What is the landmark of this binding site? It is a phenylalanine on a strand of the target, a BLUF domain-containing protein from Microbacteriaceae, with an arginine just before it and a methionine just after. BLUF domains are flavin-binding sensors of blue light. Around the phenylalanine the surface mixes greasy side chains with a good deal of positive charge.

Which sequences are in play? The target comes first, then the starting binder, a small protein built from helices.

Target: MTRQDETVLVSILYMSRANVPFDDRDMQELLTAARLRNTALGVSGLLVAKGGRFMQLLEGPAWSVDDRFAAISRDARHGDVKSLVREDIDRRRFDGWAMAYRAL

Starting binder: DEEEELEEVIEELEELAEEFLALIIRAIETGKAEKVFDLIEEFAEEADEKIKSFKPPDAKEELKKYAKRLILRVFLRAVRYLKKRR

Backbone model:
């Protein structure tokens, strides 16, 4: 049974570029930290990466998603952060994962 | 006739979304997956261009919201395609 505080939910989709090469260990460390923070905030995430470029979807309560996006935008490991979408949603499309990862 | 014009732009946005999804899937299949980021960004730009000429301001804002939902749909369908290939 999911929580009913999802009535004010948003999705943010953004792109960014790594400032330094990310090897598998770097990616695992990033994913571990993201999963911990997303779980604490009730945020679901999906990260797609290829060739030093990232695209990430975050879904959850608006305050939590905005807080996560602000923290991500301050992260020095990447730059050129470009938000493509911020939209209110009725339901999460990506549920059950604190941060899923797909390498292209 | 603003309503009819609105429906035409919606249909154009939906066709554009399907075209870009097909290009994204092709890029993944042919080992050119780095193009996926460019294709999603290009879709967003072309969707904005299709909406830019629409004049009624209230409906224009609704079109912008719908286009954003289409961008999310394209992204998620592409990711689902990647998952199925594994």

How does the starting binder sit there? That landmark is the target's Phe54, between Arg53 and Met55. The binder's second helix lays Phe37 over this stretch, while Asp38 pairs with the target's Arg53 and Glu41 with its Lys82. The third helix sets Phe75 among the target's Leu13, Leu46, Val48, Met55 and Leu57.

How far can all this be trusted? The structures and the outcomes below are both computed, and no experiment has checked them.

## Asp48 to Tyr

How would replacing Asp48 with Tyr, on the binder's second helix, change the interaction with the target? It is predicted to strengthen it, so the replacement joins the template. Asp48 has no lasting contact with the target, whereas Tyr48 hydrogen-bonds through its side chain to the backbone of the target's Leu84. The likely reason is size: tyrosine is long enough to reach the strand and still carries a polar group. Nearby, the binder's Lys68 also gains a hydrogen bond to the backbone of the target's Arg86.

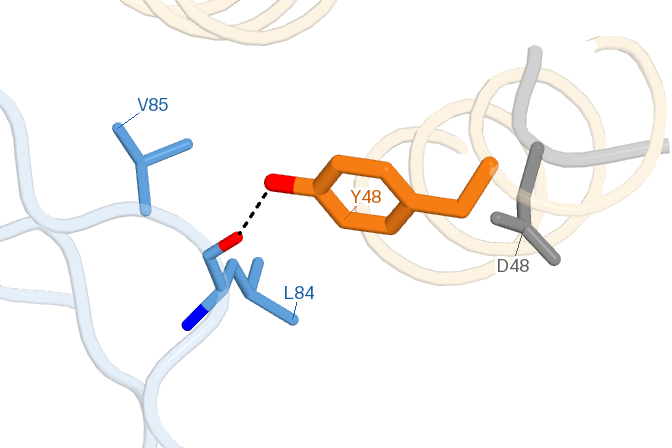
Asp48 to Tyr, with the old side chain in gray, the new one in orange, and the target's Leu84 and Val85 in blue. In every panel, a dashed line is a polar contact in that particular model; the text follows the consensus of the predictions, so the two can differ.

## Glu41 to Asp

Which direction does the affinity for the target move with Glu41 to Asp, one turn along from Phe37 on the second helix? Nowhere, by prediction; the template stays as it is. Glu41 touches the target's Met15 and forms a salt bridge with its Lys82, and Asp41 does both as well. The negative charge is probably what counts here, and the shorter acid keeps it. The binder's Leu76 does lose its hold on the target's Leu57, at no visible cost.

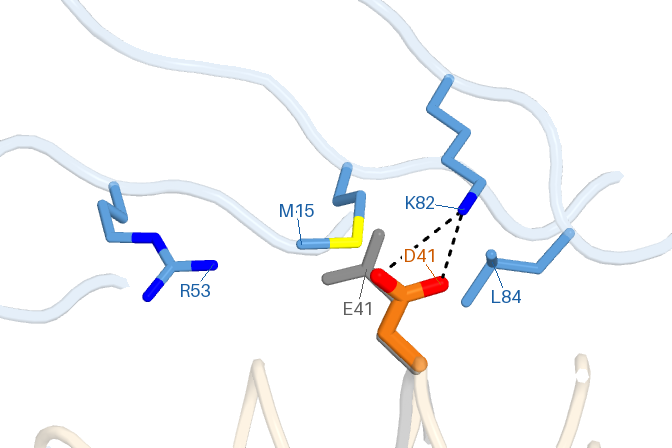
Glu41 to Asp, shown with the target's Met15, Arg53, Lys82 and Leu84.

## Phe75 to Leu

How does Phe75 to Leu, in the middle of the third helix, look for binding? Poor; binding is predicted to deteriorate, and the template keeps its phenylalanine. Phe75 rests against the target's Leu13, Leu46, Val48, Met55 and Leu57, but Leu75 keeps only Leu13 and Met55. Leucine is greasy too, so the loss probably comes from its smaller size. The second helix picks up a few contacts, with the target's Leu104 and Met15, but they don't make up for it.

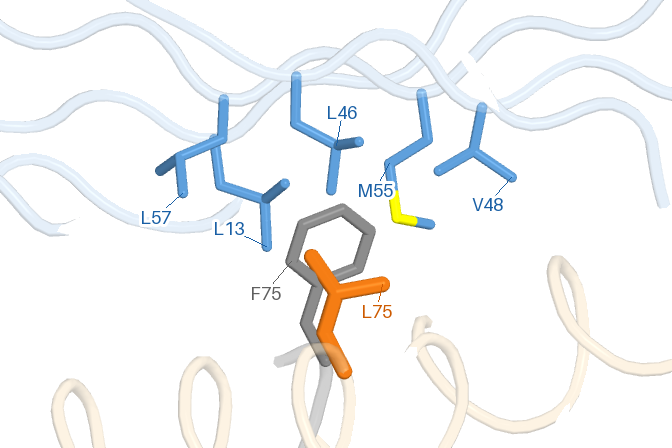
Phe75 to Leu, shown with the target's Leu13, Leu46, Val48, Met55 and Leu57.

## Glu45 to Asp

How would Glu45 to Asp, one turn beyond Glu41 on the second helix, change the interaction with the target? It likely wouldn't change it, so the template stands. Glu45 forms a salt bridge with the target's Lys82, and so does Asp45. As at position 41, a negative charge within reach of that lysine seems to be enough, whichever acid carries it.

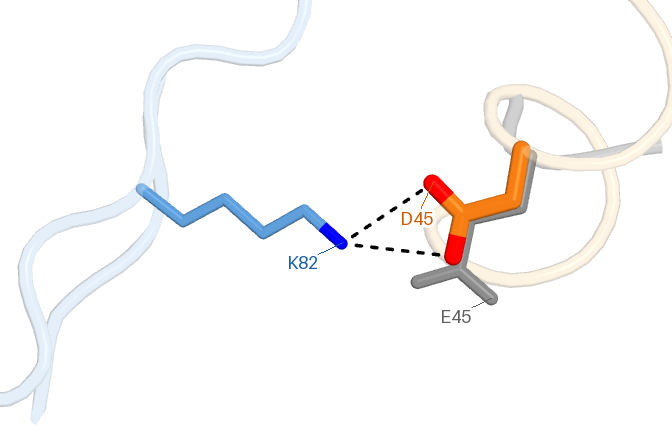
Glu45 to Asp, shown with the target's Lys82.

## Leu82 to Ala with Arg86 to Gln

Which direction does the affinity for the target move when Leu82, late in the third helix, becomes Ala and Arg86, at the binder's tail, becomes Gln? Upward, by prediction, and both replacements enter the template. Leu82 lies against the target's Leu104, and Ala82 all but lets go of it. Arg86 only grazes the target's Arg102, while Gln86 hydrogen-bonds to it. Swapping a positive side chain for a neutral one beside an arginine is plausibly helpful, but the two replacements arrive together and cannot be credited separately. The binder's Ala33 and Val36 also settle against Leu104.

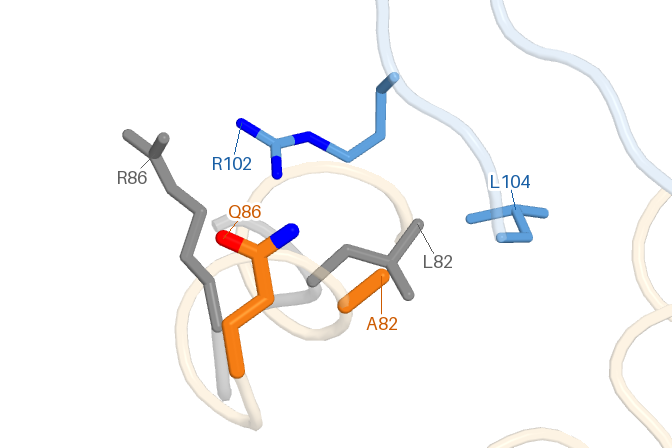
Arg86 to Gln and Leu82 to Ala, shown with the target's Arg102 and Leu104.

## Lys65 to Arg

How does Lys65 to Arg, near the start of the third helix, look for binding? Unremarkable, with predicted binding unchanged and the template kept. Lys65 has no lasting contact with the target, and Arg65 makes only a fleeting one with the target's Glu87. Both side chains are positive, so little about the chemistry changes at this edge of the site.

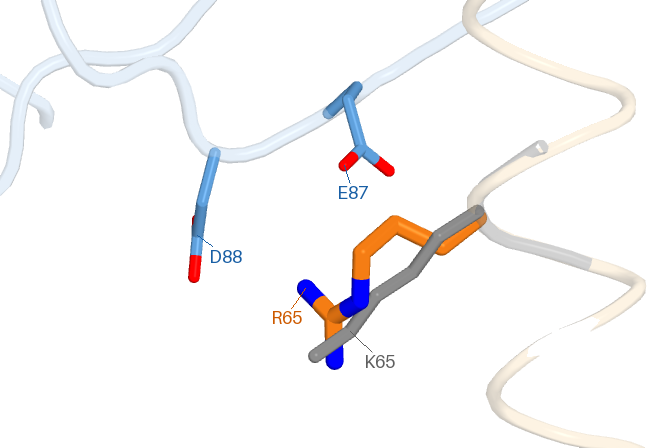
Lys65 to Arg, shown with the target's Glu87 and Asp88.

## Val36 to Ile, Arg69 to Ser and Phe75 to Gln

How would this trio, one replacement on the second helix and two on the third, change the interaction with the target? It is predicted to weaken it, and none of the three is kept. Val36 sits on the target's Leu104, which Ile36 hardly reaches. Arg69 forms a salt bridge with the target's Glu87, which Ser69 cannot do. Gln75 holds on to Leu13 and Met55 but gives up Leu46, Val48 and Leu57. A polar side chain probably suits that greasy patch badly, though the variant cannot say how much each replacement costs.

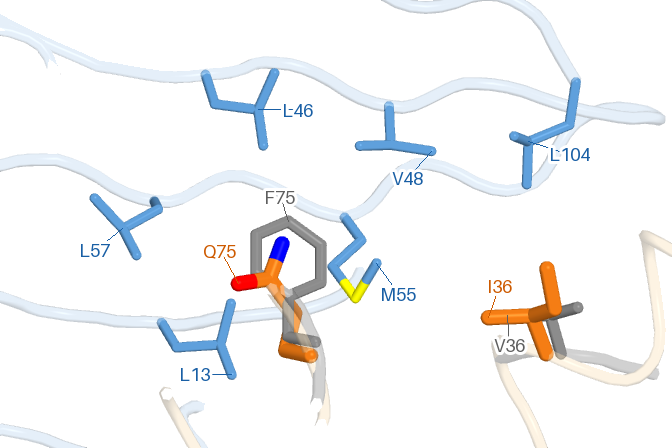
Phe75 to Gln and Val36 to Ile, shown with the target's Leu13, Leu46, Val48, Met55, Leu57 and Leu104.

## Pro56 to Asp, Leu72 to Val and Arg85 to Ala

Which direction does the affinity for the target move with these three, in a loop, midway along the third helix and near its end? Upward, by prediction, and all three join the template. Only position 72 meets the target: Leu72 touches Leu13, Val85 and Glu87, while the smaller Val72 touches Leu57 and Val85. Positions 56 and 85 have no lasting contact before or after. The binder's Arg69 even loses its salt bridge with Glu87, so the contacts do not explain the gain, and no single replacement can claim it.

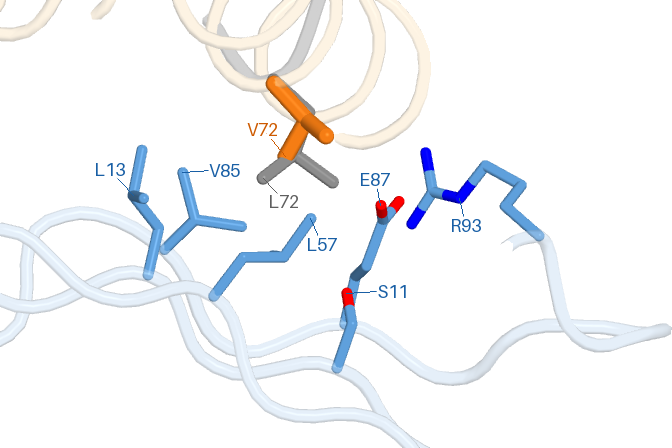
Leu72 to Val, shown with the target's Ser11, Leu13, Leu57, Val85, Glu87 and Arg93.

## Leu39 to Tyr with Lys68 to Arg

How does this pair, one on each of the two binding helices, look for binding? Unremarkable, with predicted binding unchanged, so the template stays. Residue 39 has no lasting contact with the target in either form. Lys68 lies along the target's Val85 and Glu87 and hydrogen-bonds to the backbone of Arg86; Arg68 keeps the first two and drops the hydrogen bond. The positive charge beside Glu87 survives, which may be why so little moves.

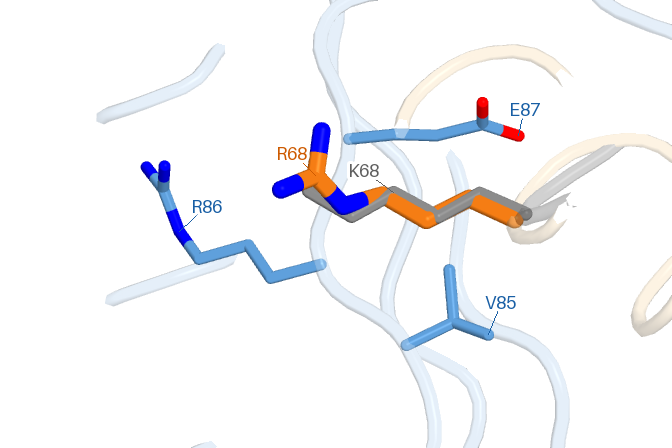
Lys68 to Arg, shown with the target's Val85, Arg86 and Glu87.

## Glu34 to Trp

How would Glu34 to Trp, near the start of the second helix, change the interaction with the target? It likely wouldn't change it, and the template keeps its glutamate. Both side chains only brush the target's Lys50 and Arg53. A large aromatic ring replaces a negative charge, yet neither seems to engage closely enough to matter.

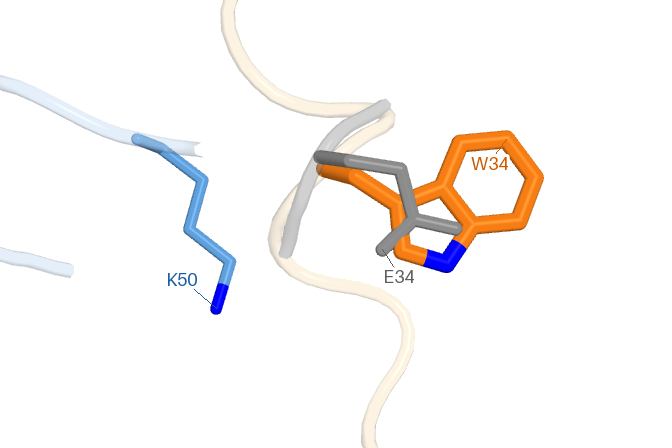
Glu34 to Trp, shown with the target's Lys50.

## Arg26 to Lys, Glu45 to Asp and Lys68 to Arg

Which direction does the affinity for the target move with this set, spread over all three helices? Nowhere, by prediction; the template is unchanged. Residue 26, on the first helix, has no lasting contact with the target either way. Asp45 keeps the salt bridge with Lys82, and Arg68 stays on Val85 and Glu87 without the hydrogen bond to Arg86. Each replacement preserves its charge, which fits the flat result.

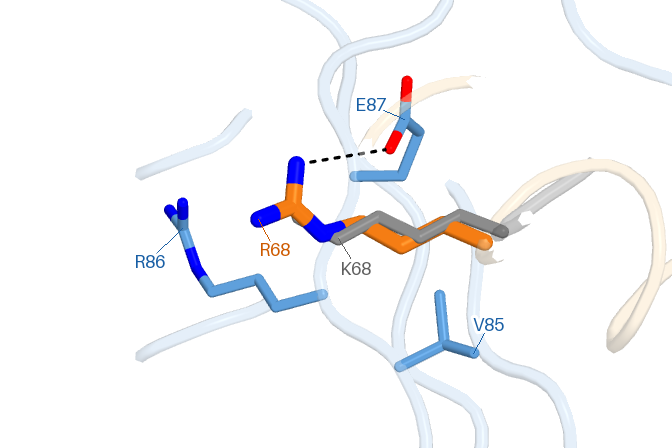
Lys68 to Arg, shown with the target's Val85, Arg86 and Glu87.

## Ala33 to Ser, Lys68 to Arg and Lys84 to Ala

How does this combination, one replacement on the second helix and two on the third, look for binding? Unremarkable, with no predicted change and nothing carried forward. Ala33 leans on the target's Lys50, and Ser33 hydrogen-bonds to it instead. Arg68 again keeps Val85 and Glu87 but not the hydrogen bond. Residue 84 has no lasting contact in either form. Serine is barely larger than alanine, so it probably fits the same space.

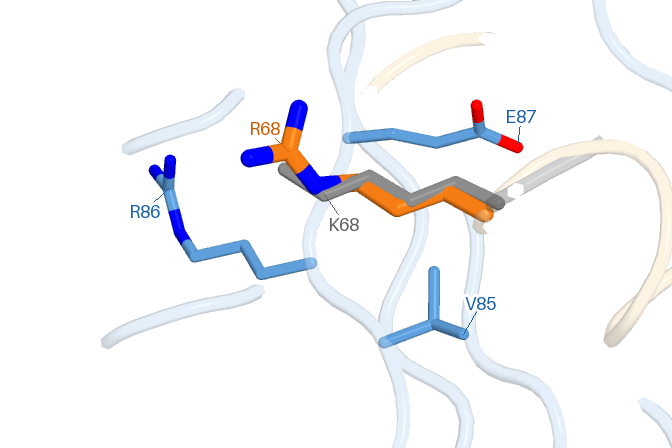
Lys68 to Arg, shown with the target's Val85, Arg86 and Glu87.

## Ala33 to Asp with Val36 to Tyr

How would this pair, neighbors on the second helix, change the interaction with the target? It is predicted to weaken it, so the template keeps Ala33 and Val36. Asp33 gains a salt bridge with the target's Lys50, a sensible match of charges. Tyr36, however, leaves Leu104 for Val48, and the binder's Gln86 loses its hydrogen bond to Arg102. The lost greasy contact at Leu104 may outweigh the new salt bridge, but the pair is not separated here.

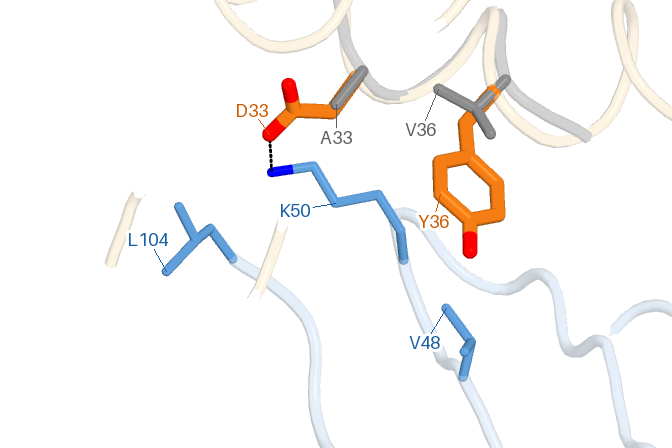
Ala33 to Asp and Val36 to Tyr, shown with the target's Val48, Lys50 and Leu104.

## Glu41 to Asp, Ile71 to Met and Leu76 to Ile

Which direction does the affinity for the target move with this trio, one on the second helix and two on the third? Sharply downward, by prediction, and the template stays. Met71 and Ile76 actually touch more of the target than Ile71 and Leu76 do, and Asp41 keeps its salt bridge with Lys82. The damage appears elsewhere: Glu45 loses Lys82, Tyr48 loses its hydrogen bond to Leu84, and Phe37 loses Leu104. Reshaping the greasy side chains may shift the helices, but the blame cannot be divided.

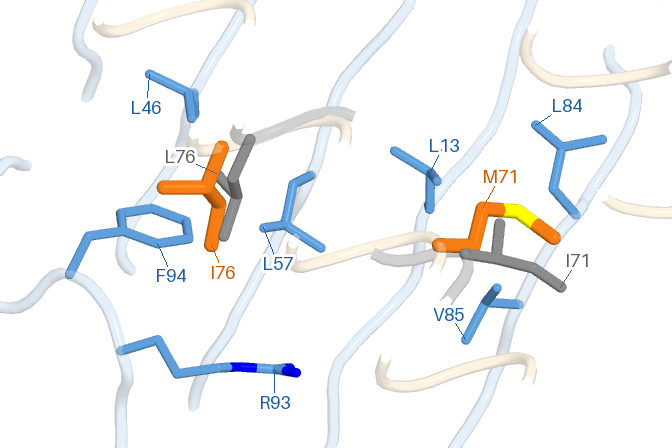
Leu76 to Ile and Ile71 to Met, shown with the target's Leu13, Leu46, Leu57, Leu84, Val85, Arg93 and Phe94.

## Lys68 to Arg

How does Lys68 to Arg look for binding when it is the only replacement? Unremarkable, with predicted binding unchanged and lysine retained. Arg68 stays against the target's Val85 and Glu87 but lacks the hydrogen bond to the backbone of Arg86. That bond therefore seems to add little, while a long, positive side chain beside Glu87 serves in either form.

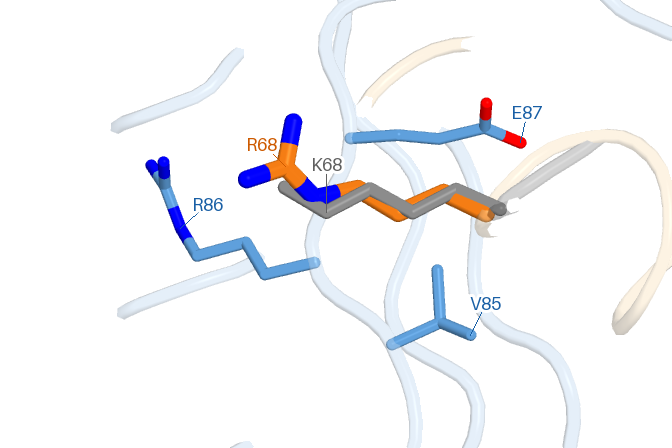
Lys68 to Arg, shown with the target's Val85, Arg86 and Glu87.

## Ala33 to Ser

How would Ala33 to Ser, made alone, change the interaction with the target? It likely wouldn't change it, and the template keeps alanine. Ala33 rests on the target's Lys50, whereas Ser33 hydrogen-bonds to it. One small side chain stands in for another, and the extra polar contact brings no predicted benefit.

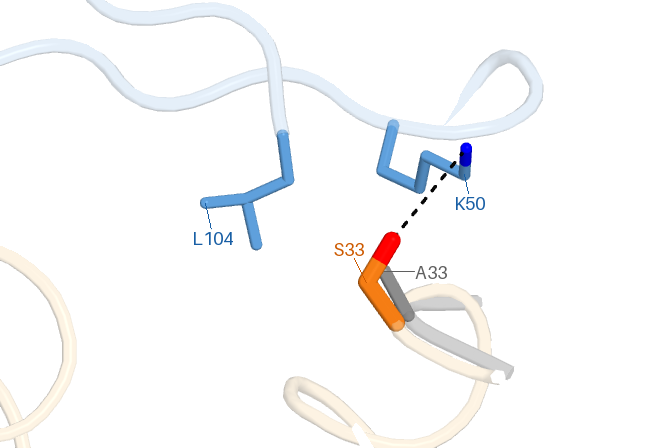
Ala33 to Ser, shown with the target's Lys50 and Leu104.

## Ala33 to Phe, Lys68 to Leu and Phe75 to Tyr

Which direction does the affinity for the target move with this trio, one on the second helix and two on the third? Downward, by prediction, and none is kept. The contacts do not readily show why. Phe33 adds Leu104 to Lys50, Leu68 stays on Val85 and Glu87, and Tyr75 keeps every neighbor of Phe75 while hydrogen-bonding to the backbone of Leu46 and Met55. Against that, Lys68's hydrogen bond to Arg86 and Gln86's to Arg102 disappear. Leu68 also gives up a positive charge beside Glu87, one possible cost among several.

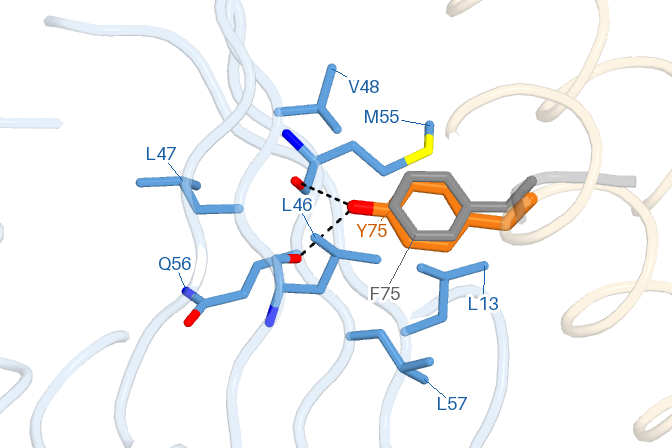
Phe75 to Tyr, shown with the target's Leu13, Leu46, Leu47, Val48, Met55, Gln56 and Leu57.

## The design that remains

Which design comes out best? It is the template carrying Asp48 to Tyr, Leu82 to Ala, Arg86 to Gln, Pro56 to Asp, Leu72 to Val and Arg85 to Ala. Its predicted binding is far better than that of the starting binder.

Final binder: DEEEELEEVIEELEELAEEFLALIIRAIETGKAEKVFDLIEEFAEEAYEKIKSFKDPDAKEELKKYAKRLIVRVFLRAVRYAKKAQ

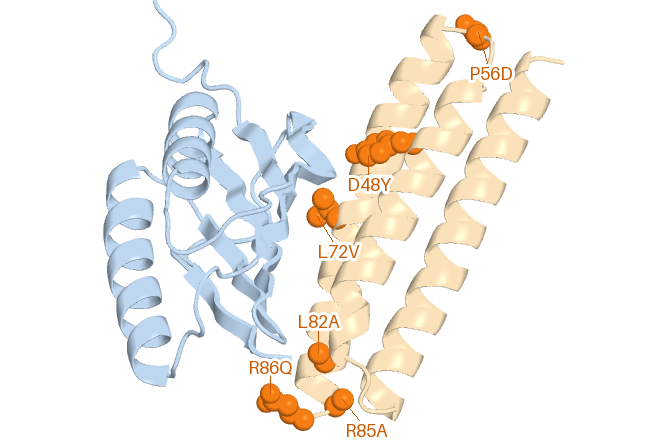
The whole final complex, with the target in pale blue, the binder in pale orange, and the side chains that differ from the start as orange spheres.

## What this target wants

Which positions carry the interface, and what does each need? The predictions favor a large aromatic side chain at position 75, facing the target's Leu13, Leu46, Val48, Met55 and Leu57. Leucine alone is worse there; glutamine and tyrosine appear only in losing groups, so phenylalanine is the safest choice. Phe37 covers Phe54 and its neighbors but is never varied. At 36, valine suits Leu104, while isoleucine and tyrosine are seen only in variants that lose.

Where does polarity help? Positions 41 and 45 want an acid for the target's Lys82, and aspartate or glutamate serves at either when changed alone. Tyr48, which reaches the backbone of Leu84, is the one gain traced to a single replacement. Position 68 accepts lysine or arginine beside Glu87.

What is best avoided? Probably bulk or charge at 33, where alanine and serine do equally well but phenylalanine and aspartate occur only in losing groups. Extra positive charge near Arg102 is also doubtful, though Gln86 is tested only alongside Ala82. Changing 41, 71 and 76 together is the costliest move, for reasons that remain unseparated.